Target, a DUF4168 domain-containing protein from Hyphomicrobiales: MRRAAAISAATLALALGAMSPARALNEDVMRNVLSSVFLAQNFTAVCVKVDPDFAQEAGGKNGDASKVIAHMKDEILATMTREEAAPIVASAAGAARAVGLGMIRALSGGSAEEQVIRVKALCEETAKPIVRSVVENHDERHEFFEQMLKDARQGRG

Starting binder, a 123-residue nanobody: QVQLVESGGGLAKPGGSLRLSCVATGTVSNINSMGWYRQAPGKDRELVAEITSGGNTYYADSVKGRFTISRDDAKNAVYLQMSDLKSEDTAVYYCNIGKRNSLGLSLLNTRYWGQGTRVTVSS

Predicted starting complex, target first:
Amino acid sequence: MRRAAAISAATLALALGAMSPARALNEDVMRNVLSSVFLAQNFTAVCVKVDPDFAQEAGGKNGDASKVIAHMKDEILATMTREEAAPIVASAAGAARAVGLGMIRALSGGSAEEQVIRVKALCEETAKPIVRSVVENHDERHEFFEQMLKDARQGRG
Amino acid sequence: QVQLVESGGGLAKPGGSLRLSCVATGTVSNINSMGWYRQAPGKDRELVAEITSGGNTYYADSVKGRFTISRDDAKNAVYLQMSDLKSEDTAVYYCNIGKRNSLGLSLLNTRYWGQGTRVTVSS
């Protein structure tokens, strides 16, 4: 005699409904968060070349910003399937790249030495505060960061 | 810049209530999320509650059902109504506010912290 509790038609319907795409990912939130992380990653990659201490300084009390950013990227990607992630990653990387191109155009002109001076200023005045904010929003507000991802996974924003 | 002024802390008995207030002044345009953190002696600072500009709220499990966060955008203020207080709620409570940035990227929002207001719950 089967002792497994019979699953009612209502219970089975709820289980089948849970397999439906009704809990669509909030792609706008995920794209926004990934764009922030990619921008911070791009700034860090550029700025360590003119300031070897950039990643440590930008991270402040939270340590090496490159390590925090890499961990953030992994955490965000882990909330999505490969199929869900691919278009969001492409869009976010594109947005971060477009910001970088705009800034390169603003720094063009003058001698090579003048361009290095402008890159160093960009790193100190713009990039470091941005990377700092990304790291702080993750490490000093981690429960909020986790809840934001959980909400986005469930289609909330 | 933004300055945060917290008030409403003090001594309460178990089961009692307190209402914390935090008012932002200075360059207060573009305030996004507002919230409360707390730090008990010898412990790490923890998120207590947060409210977004859209009115969505988050609460730590330890305070759900007892604490209520609200905001008044006309006053640039955030409030924490604390009810059914317990000795475990004893801490310094910090206001935290984020400002939107021109790129619209939420993790780039600048965060501002208050200096804290002490809450002590004892018999």

Residues are numbered sequentially along each chain, not by an antibody scheme. All structures and outcomes here are computed rather than measured, and real binding may differ.

The site is largely helical. The binder's CDR3 lays L105, L107 and L108 across target S35, S36, I130, V134 and F145, and hydrogen bonds to target N32 and N137. Nearby, target R141 forms a salt bridge with binder E50 and touches binder Y37 and R111. Binder L47 and Y58 rest on target F144 and Q147, respectively. Each variant is compared with its parent, the best design so far.

## Variant 1: L107I, N109D

Our model estimates that L107I with N109D greatly diminishes binding. In the parent, binder L107 sits against target S36, V134 and F145, while binder N109 only grazes target S133 and N137. The variant cannot be placed reliably on the target. Either the altered branching or the new charge could be responsible, and neither mutation is kept.

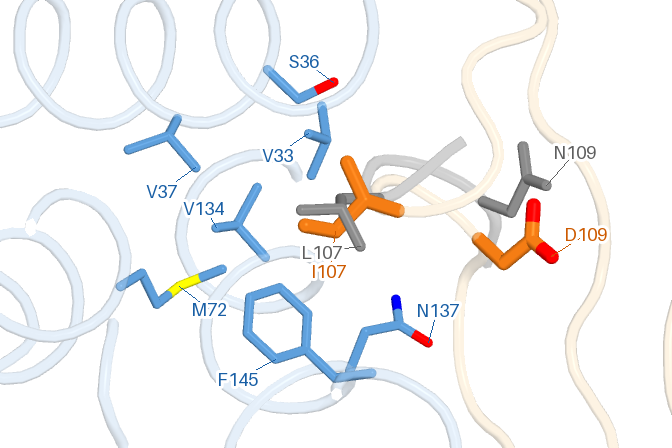
L107I and N109D near target S36, V134, N137 and F145, with old side chains in gray, new ones in orange and target residues in blue. Each close-up shows one of several predicted models, with close polar atoms joined by dashes; some don't hold up in repeat predictions, and the text doesn't count them.

## Variant 2: L105I

The prediction for L105I is that it makes the nanobody bind far worse. Binder L105 lies on target S35 and S36, and with isoleucine no dependable pose emerges. The two side chains match in size and are both hydrophobic, which suggests that shape matters here.

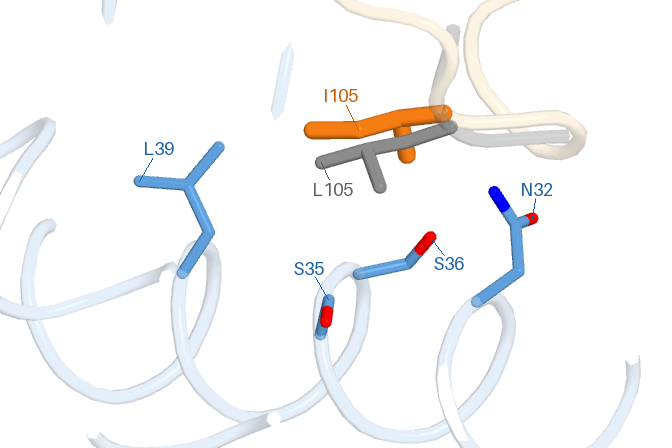
L105I beside target N32, S35, S36 and L39.

## Variant 3: R111L

With R111L, the binder's predicted hold on the target tightens. Binder R111 touches target N137 and R141, bringing like charges together. Leucine keeps those contacts without the charge, so relief of repulsion is a plausible reason. Elsewhere, binder Y58 reaches target F144, binder L107 reaches target V33, and binder W113 gains a hydrogen bond to target E140. This variant becomes the parent.

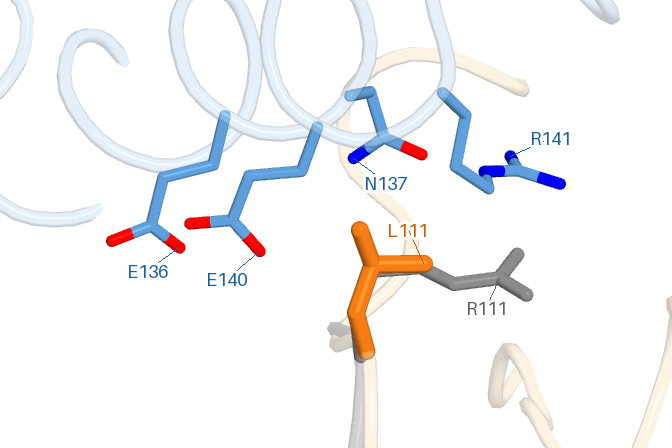
R111L with target E136, N137, E140 and R141.

## Variant 4: L105Q

Introduced into the parent, L105Q produces a large loss in predicted binding. The leucine's contacts with target S35 and S36 give way to an uncertain pose. Although those serines are polar, a polar partner does not appear to suit them.

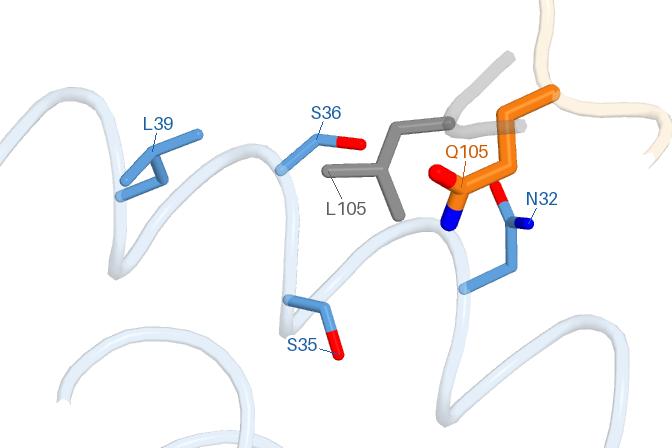
L105Q laid onto the parent's pose, near target S35, S36 and L39.

## Variant 5: L105N

Applied to this binder, L105N is predicted to be strongly detrimental. Again there is no trustworthy pose from which to read new contacts. A shorter amide does not rescue the position, consistent with a need for leucine's shape and nonpolar surface against target S35 and S36.

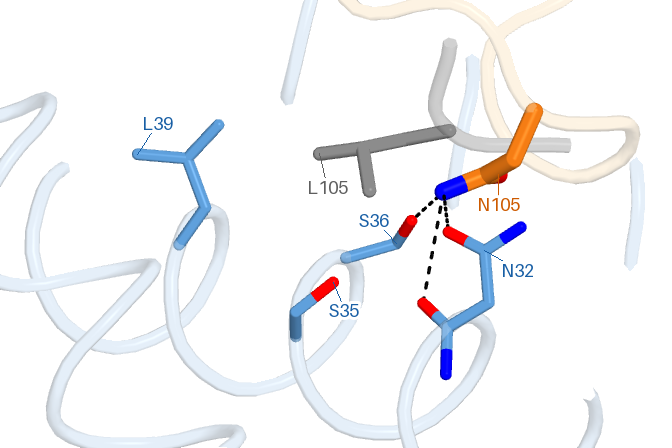
L105N next to target N32, S35, S36 and L39.

## Variant 6: S33N, L108Q

Set against the parent, the variant with S33N and L108Q is judged far worse in predicted binding. Binder S33, in CDR1, only brushes target R141, whereas binder L108 nestles against target S36, I130 and V134. The variant has no reliable placement. An amide facing that largely nonpolar patch is a plausible cost, but the mutations are not separated.

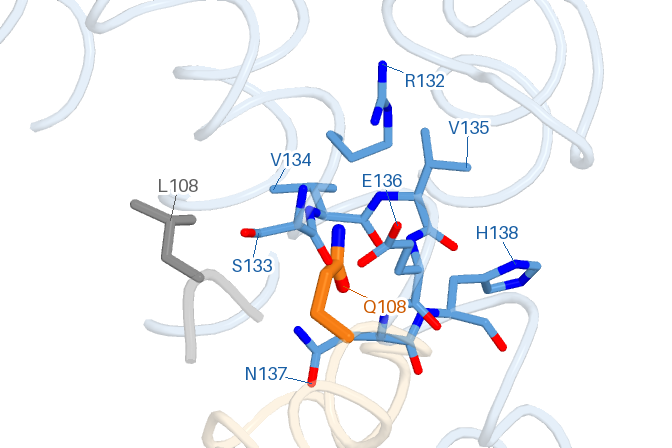
L108Q laid onto the parent's pose, near target S133, V134 and N137.

## Variant 7: L108A

Our model estimates that L108A sharply reduces binding. Alanine gives up the leucine's contacts with target S36 and I130 and merely skims S133, V134 and N137. Binder L107 also stops packing against target N137. Being nonpolar seems insufficient here without the reach to fill the patch.

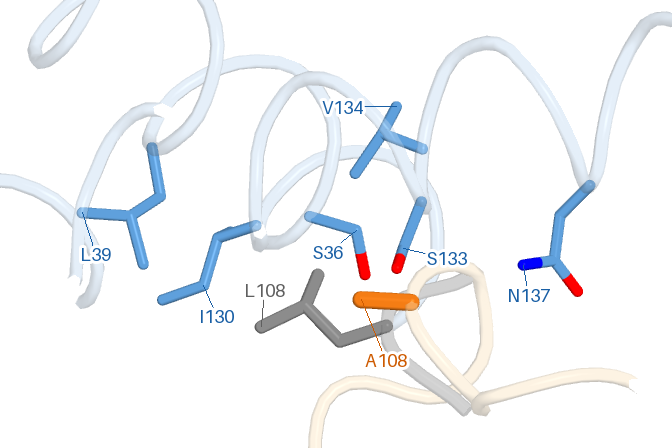
L108A among target S36, I130, S133, V134 and N137.

## Variant 8: L107V

The prediction for L107V is that it makes the nanobody bind much worse. Binder L107 touches target V33, S36, N137 and F145, with backbone hydrogen bonds to target V134 and N137. Valine leaves the pose unresolved. Shorter and branched next to the backbone, it may underfill the space or disturb those bonds.

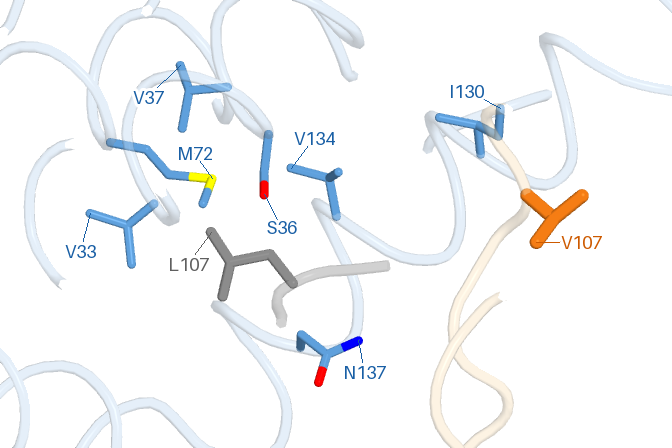
L107V laid onto the parent's pose, near target V33, S36, V134 and N137.

## Variant 9: Y58F, G98A

With Y58F and G98A, the modelled hold on the target tightens. In the binder's CDR2, F58 keeps the tyrosine's contacts with target F144 and Q147 but, in this model, not D151. In CDR3, A98 lightly touches target R141, where glycine has no steady contact. Binder S33 gains a hydrogen bond to target R141, while binder L47 leaves target F144.

The tyrosine hydroxyl appears dispensable, and alanine may steady the base of the loop, but neither mutation can be credited alone. Both join R111L in the new parent.

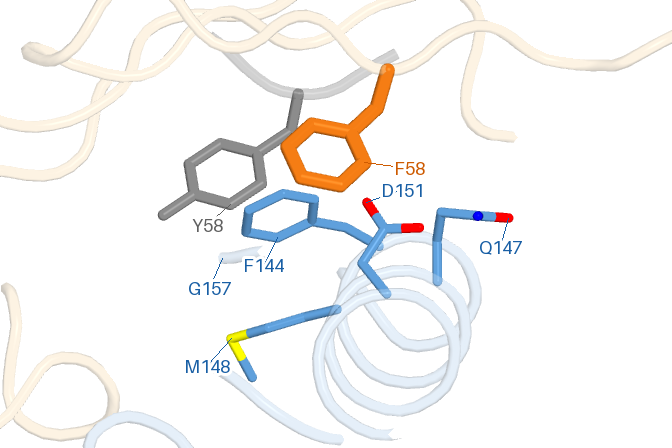
Y58F with target F144, Q147, M148 and D151.

## Variant 10: S102D, L111I

Introduced into the parent, S102D and L111I produce a large loss in computed binding. Binder position 102, in CDR3, has no lasting target contact before or after. Binder I111 retains target N137 and R141 and adds E136. Binder L47 regains target F144, and binder N96 hydrogen bonds to target R141. These added contacts do not explain the loss, and the parent stands.

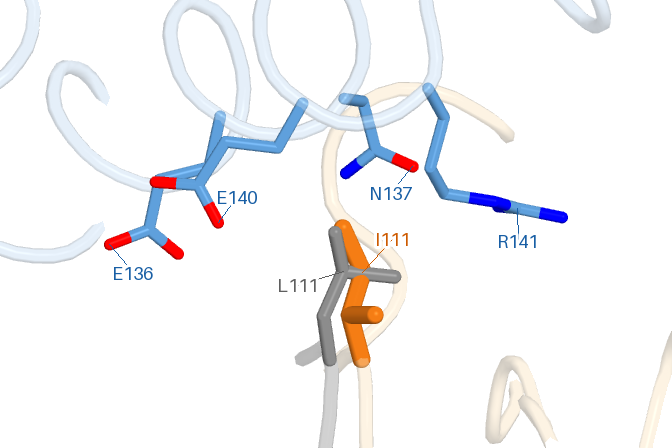
L111I beside target E136, N137, E140 and R141.

## Variant 11: L108F

Applied to this binder, L108F is predicted to be highly detrimental. Phenylalanine keeps the leucine's contacts with target S36, I130 and V134 and adds L39. However, binder L107 loses its backbone-to-backbone hydrogen bond with target V134 and its packing against target N137. The larger ring probably pushes its neighbor out of position.

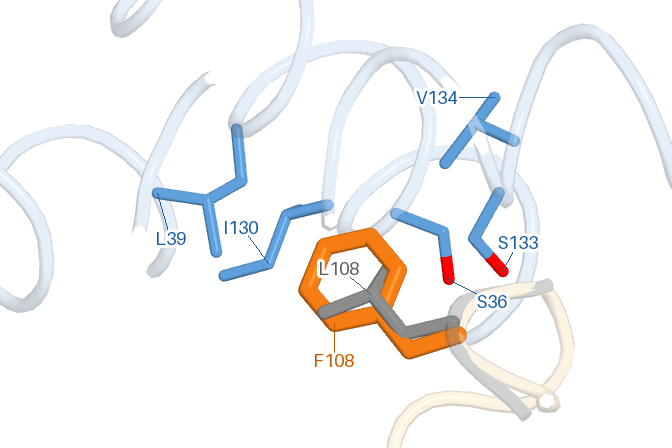
L108F among target S36, L39, I130 and V134.

## Variant 12: A98D, L105E

Compared with the parent, the variant with A98D and L105E is judged far worse in modelled binding. In the parent, binder A98 grazes target R141, and binder L105 touches target L12, S35 and S36. The variant yields no credible pose, so nothing supports a salt bridge from the aspartate to target R141. The result fits the other replacements of binder L105, though A98D may contribute.

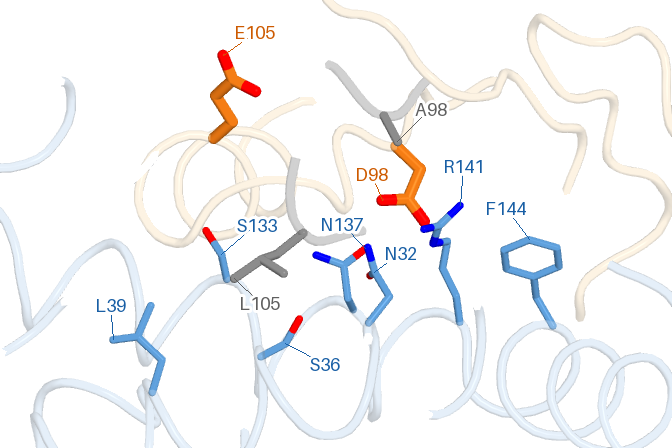
L105E and A98D laid onto the parent's pose, with target N32, S36, R141 and F144.

## Variant 13: L111Q

Our model estimates that L111Q greatly weakens binding. Glutamine keeps the leucine's packing against target N137 and R141 and hydrogen bonds to both, and binder Y37 also bonds to that arginine. Yet binder L107 loses target V33, binder L108 loses target V134, and binder W113 loses its bond to target E140. The new polar bonds apparently do not compensate for poorer seating of the loop.

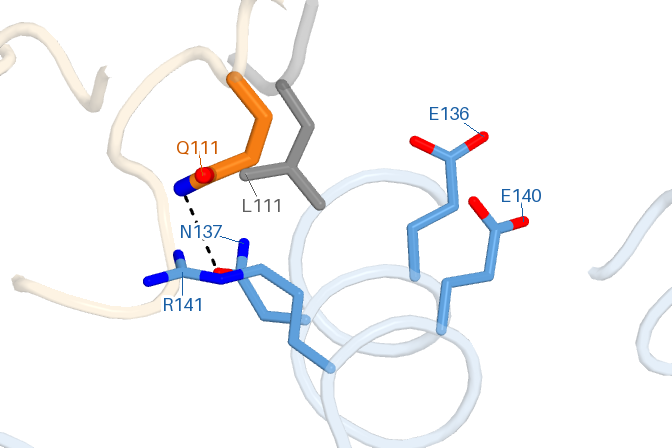
L111Q with target E136, N137, E140 and R141.

## Variant 14: S102K

The prediction for S102K is that it makes the nanobody bind better. Neither serine nor lysine contacts the target consistently, though binder L47 returns to target F144. The contacts offer no direct explanation. A longer-range charge effect would fit the loss seen with S102D, but that variant also carries L111I. S102K is carried into the parent.

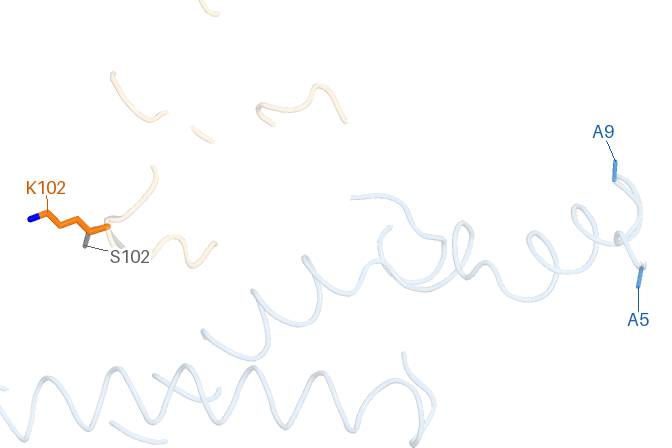
S102K with target A5 and A9.

## Variant 15: G104V, L108F

With G104V and L108F, the predicted hold on the target loosens greatly. Binder position 104, in CDR3, trades a backbone hydrogen bond to target N32 for contact with target S36. The pose shifts, and binder F108 leaves target I130 while adding V33, V37, M72 and F145.

At target R141, binder S33 loses its hydrogen bond and binder Y37 swaps packing for one. Binder R45 pairs with target E140 but approaches the like-charged target K61. The added bulk seems to force a less favorable seating. Since L108F also fares badly alone, the effect of G104V is unclear.

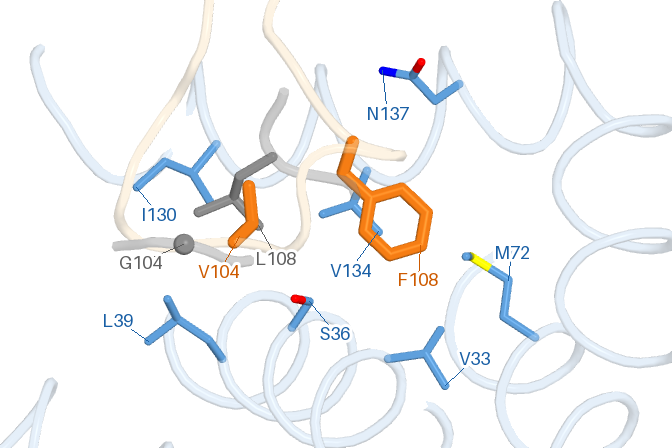
L108F and G104V among target V33, S36, M72, I130 and V134.

## Variant 16: F58D

Introduced into the parent, F58D produces a large loss in expected binding. Binder F58 now spans target F144, Q147, M148 and D151. Aspartate retains only Q147, and binder L47 again loses target F144. A small, charged side chain is probably a poor cover for this partly hydrophobic surface.

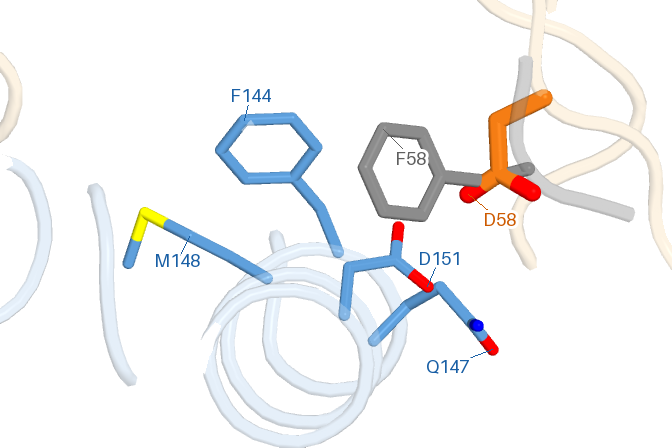
F58D beside target F144, Q147, M148 and D151.

## Variant 17: A98P

Applied to this binder, A98P is predicted to be severely detrimental. Binder A98 makes only glancing contact with target R141, yet proline leaves no dependable pose. Proline restricts the backbone and removes its amide hydrogen, so distortion at the base of CDR3 is a likelier cause than the lost contact.

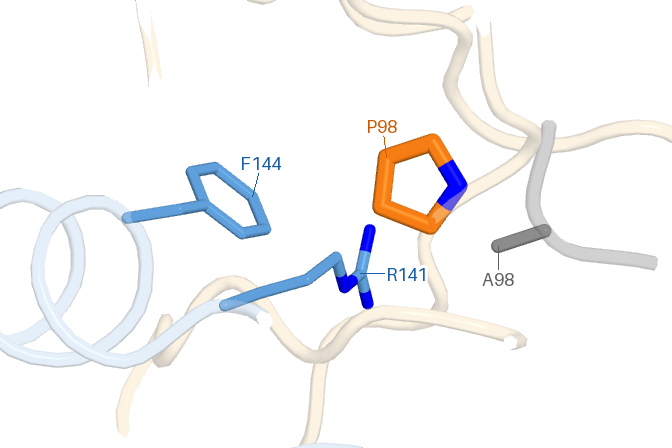
A98P laid onto the parent's pose, near target R141 and F144.

## Final design

The best design is variant 14, carrying Y58F, G98A, S102K and R111L. It is predicted to bind far better than the starting nanobody, with a confidently modelled interface.

Final sequence: QVQLVESGGGLAKPGGSLRLSCVATGTVSNINSMGWYRQAPGKDRELVAEITSGGNTFYADSVKGRFTISRDDAKNAVYLQMSDLKSEDTAVYYCNIAKRNKLGLSLLNTLYWGQGTRVTVSS

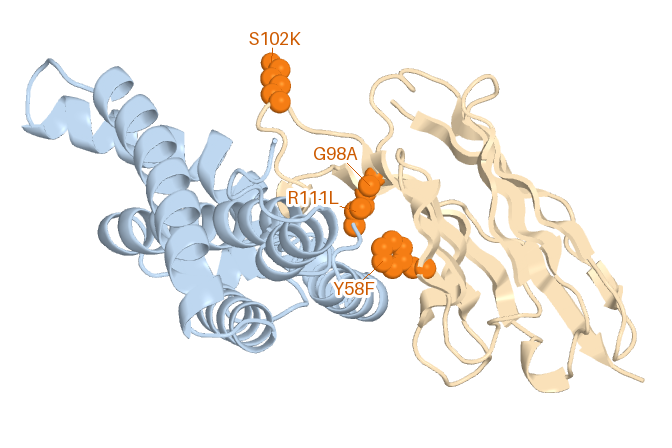
The whole final complex, with the target in pale blue, the binder in pale orange and the side chains that differ from the start as orange spheres.

## What this target wants

The predictions favor leucines at binder positions 105, 107 and 108, covering the target around V33, S35, S36, I130, V134 and F145. Hydrogen bonds from this loop to target N32, V134 and N137 accompany that packing. Every variant replacing one of these leucines fares far worse, whether the substitute is smaller, larger, polar or differently branched.

Around target R141, the favored design keeps the salt bridge from binder E50 and the hydrogen bond from binder S33, with binder W113 bonded to neighboring target E140. At binder position 111, leucine is preferred to arginine or glutamine. At binder position 58, the predictions favor an aromatic ring over an acid against target F144 and Q147. Phenylalanine there and alanine at binder position 98 are supported as a pair, and lysine at binder position 102 helps without a steady contact.

The predictions argue against proline at the base of CDR3, and against extra bulk or hydrogen bonds that come at the expense of the leucine loop's existing contacts.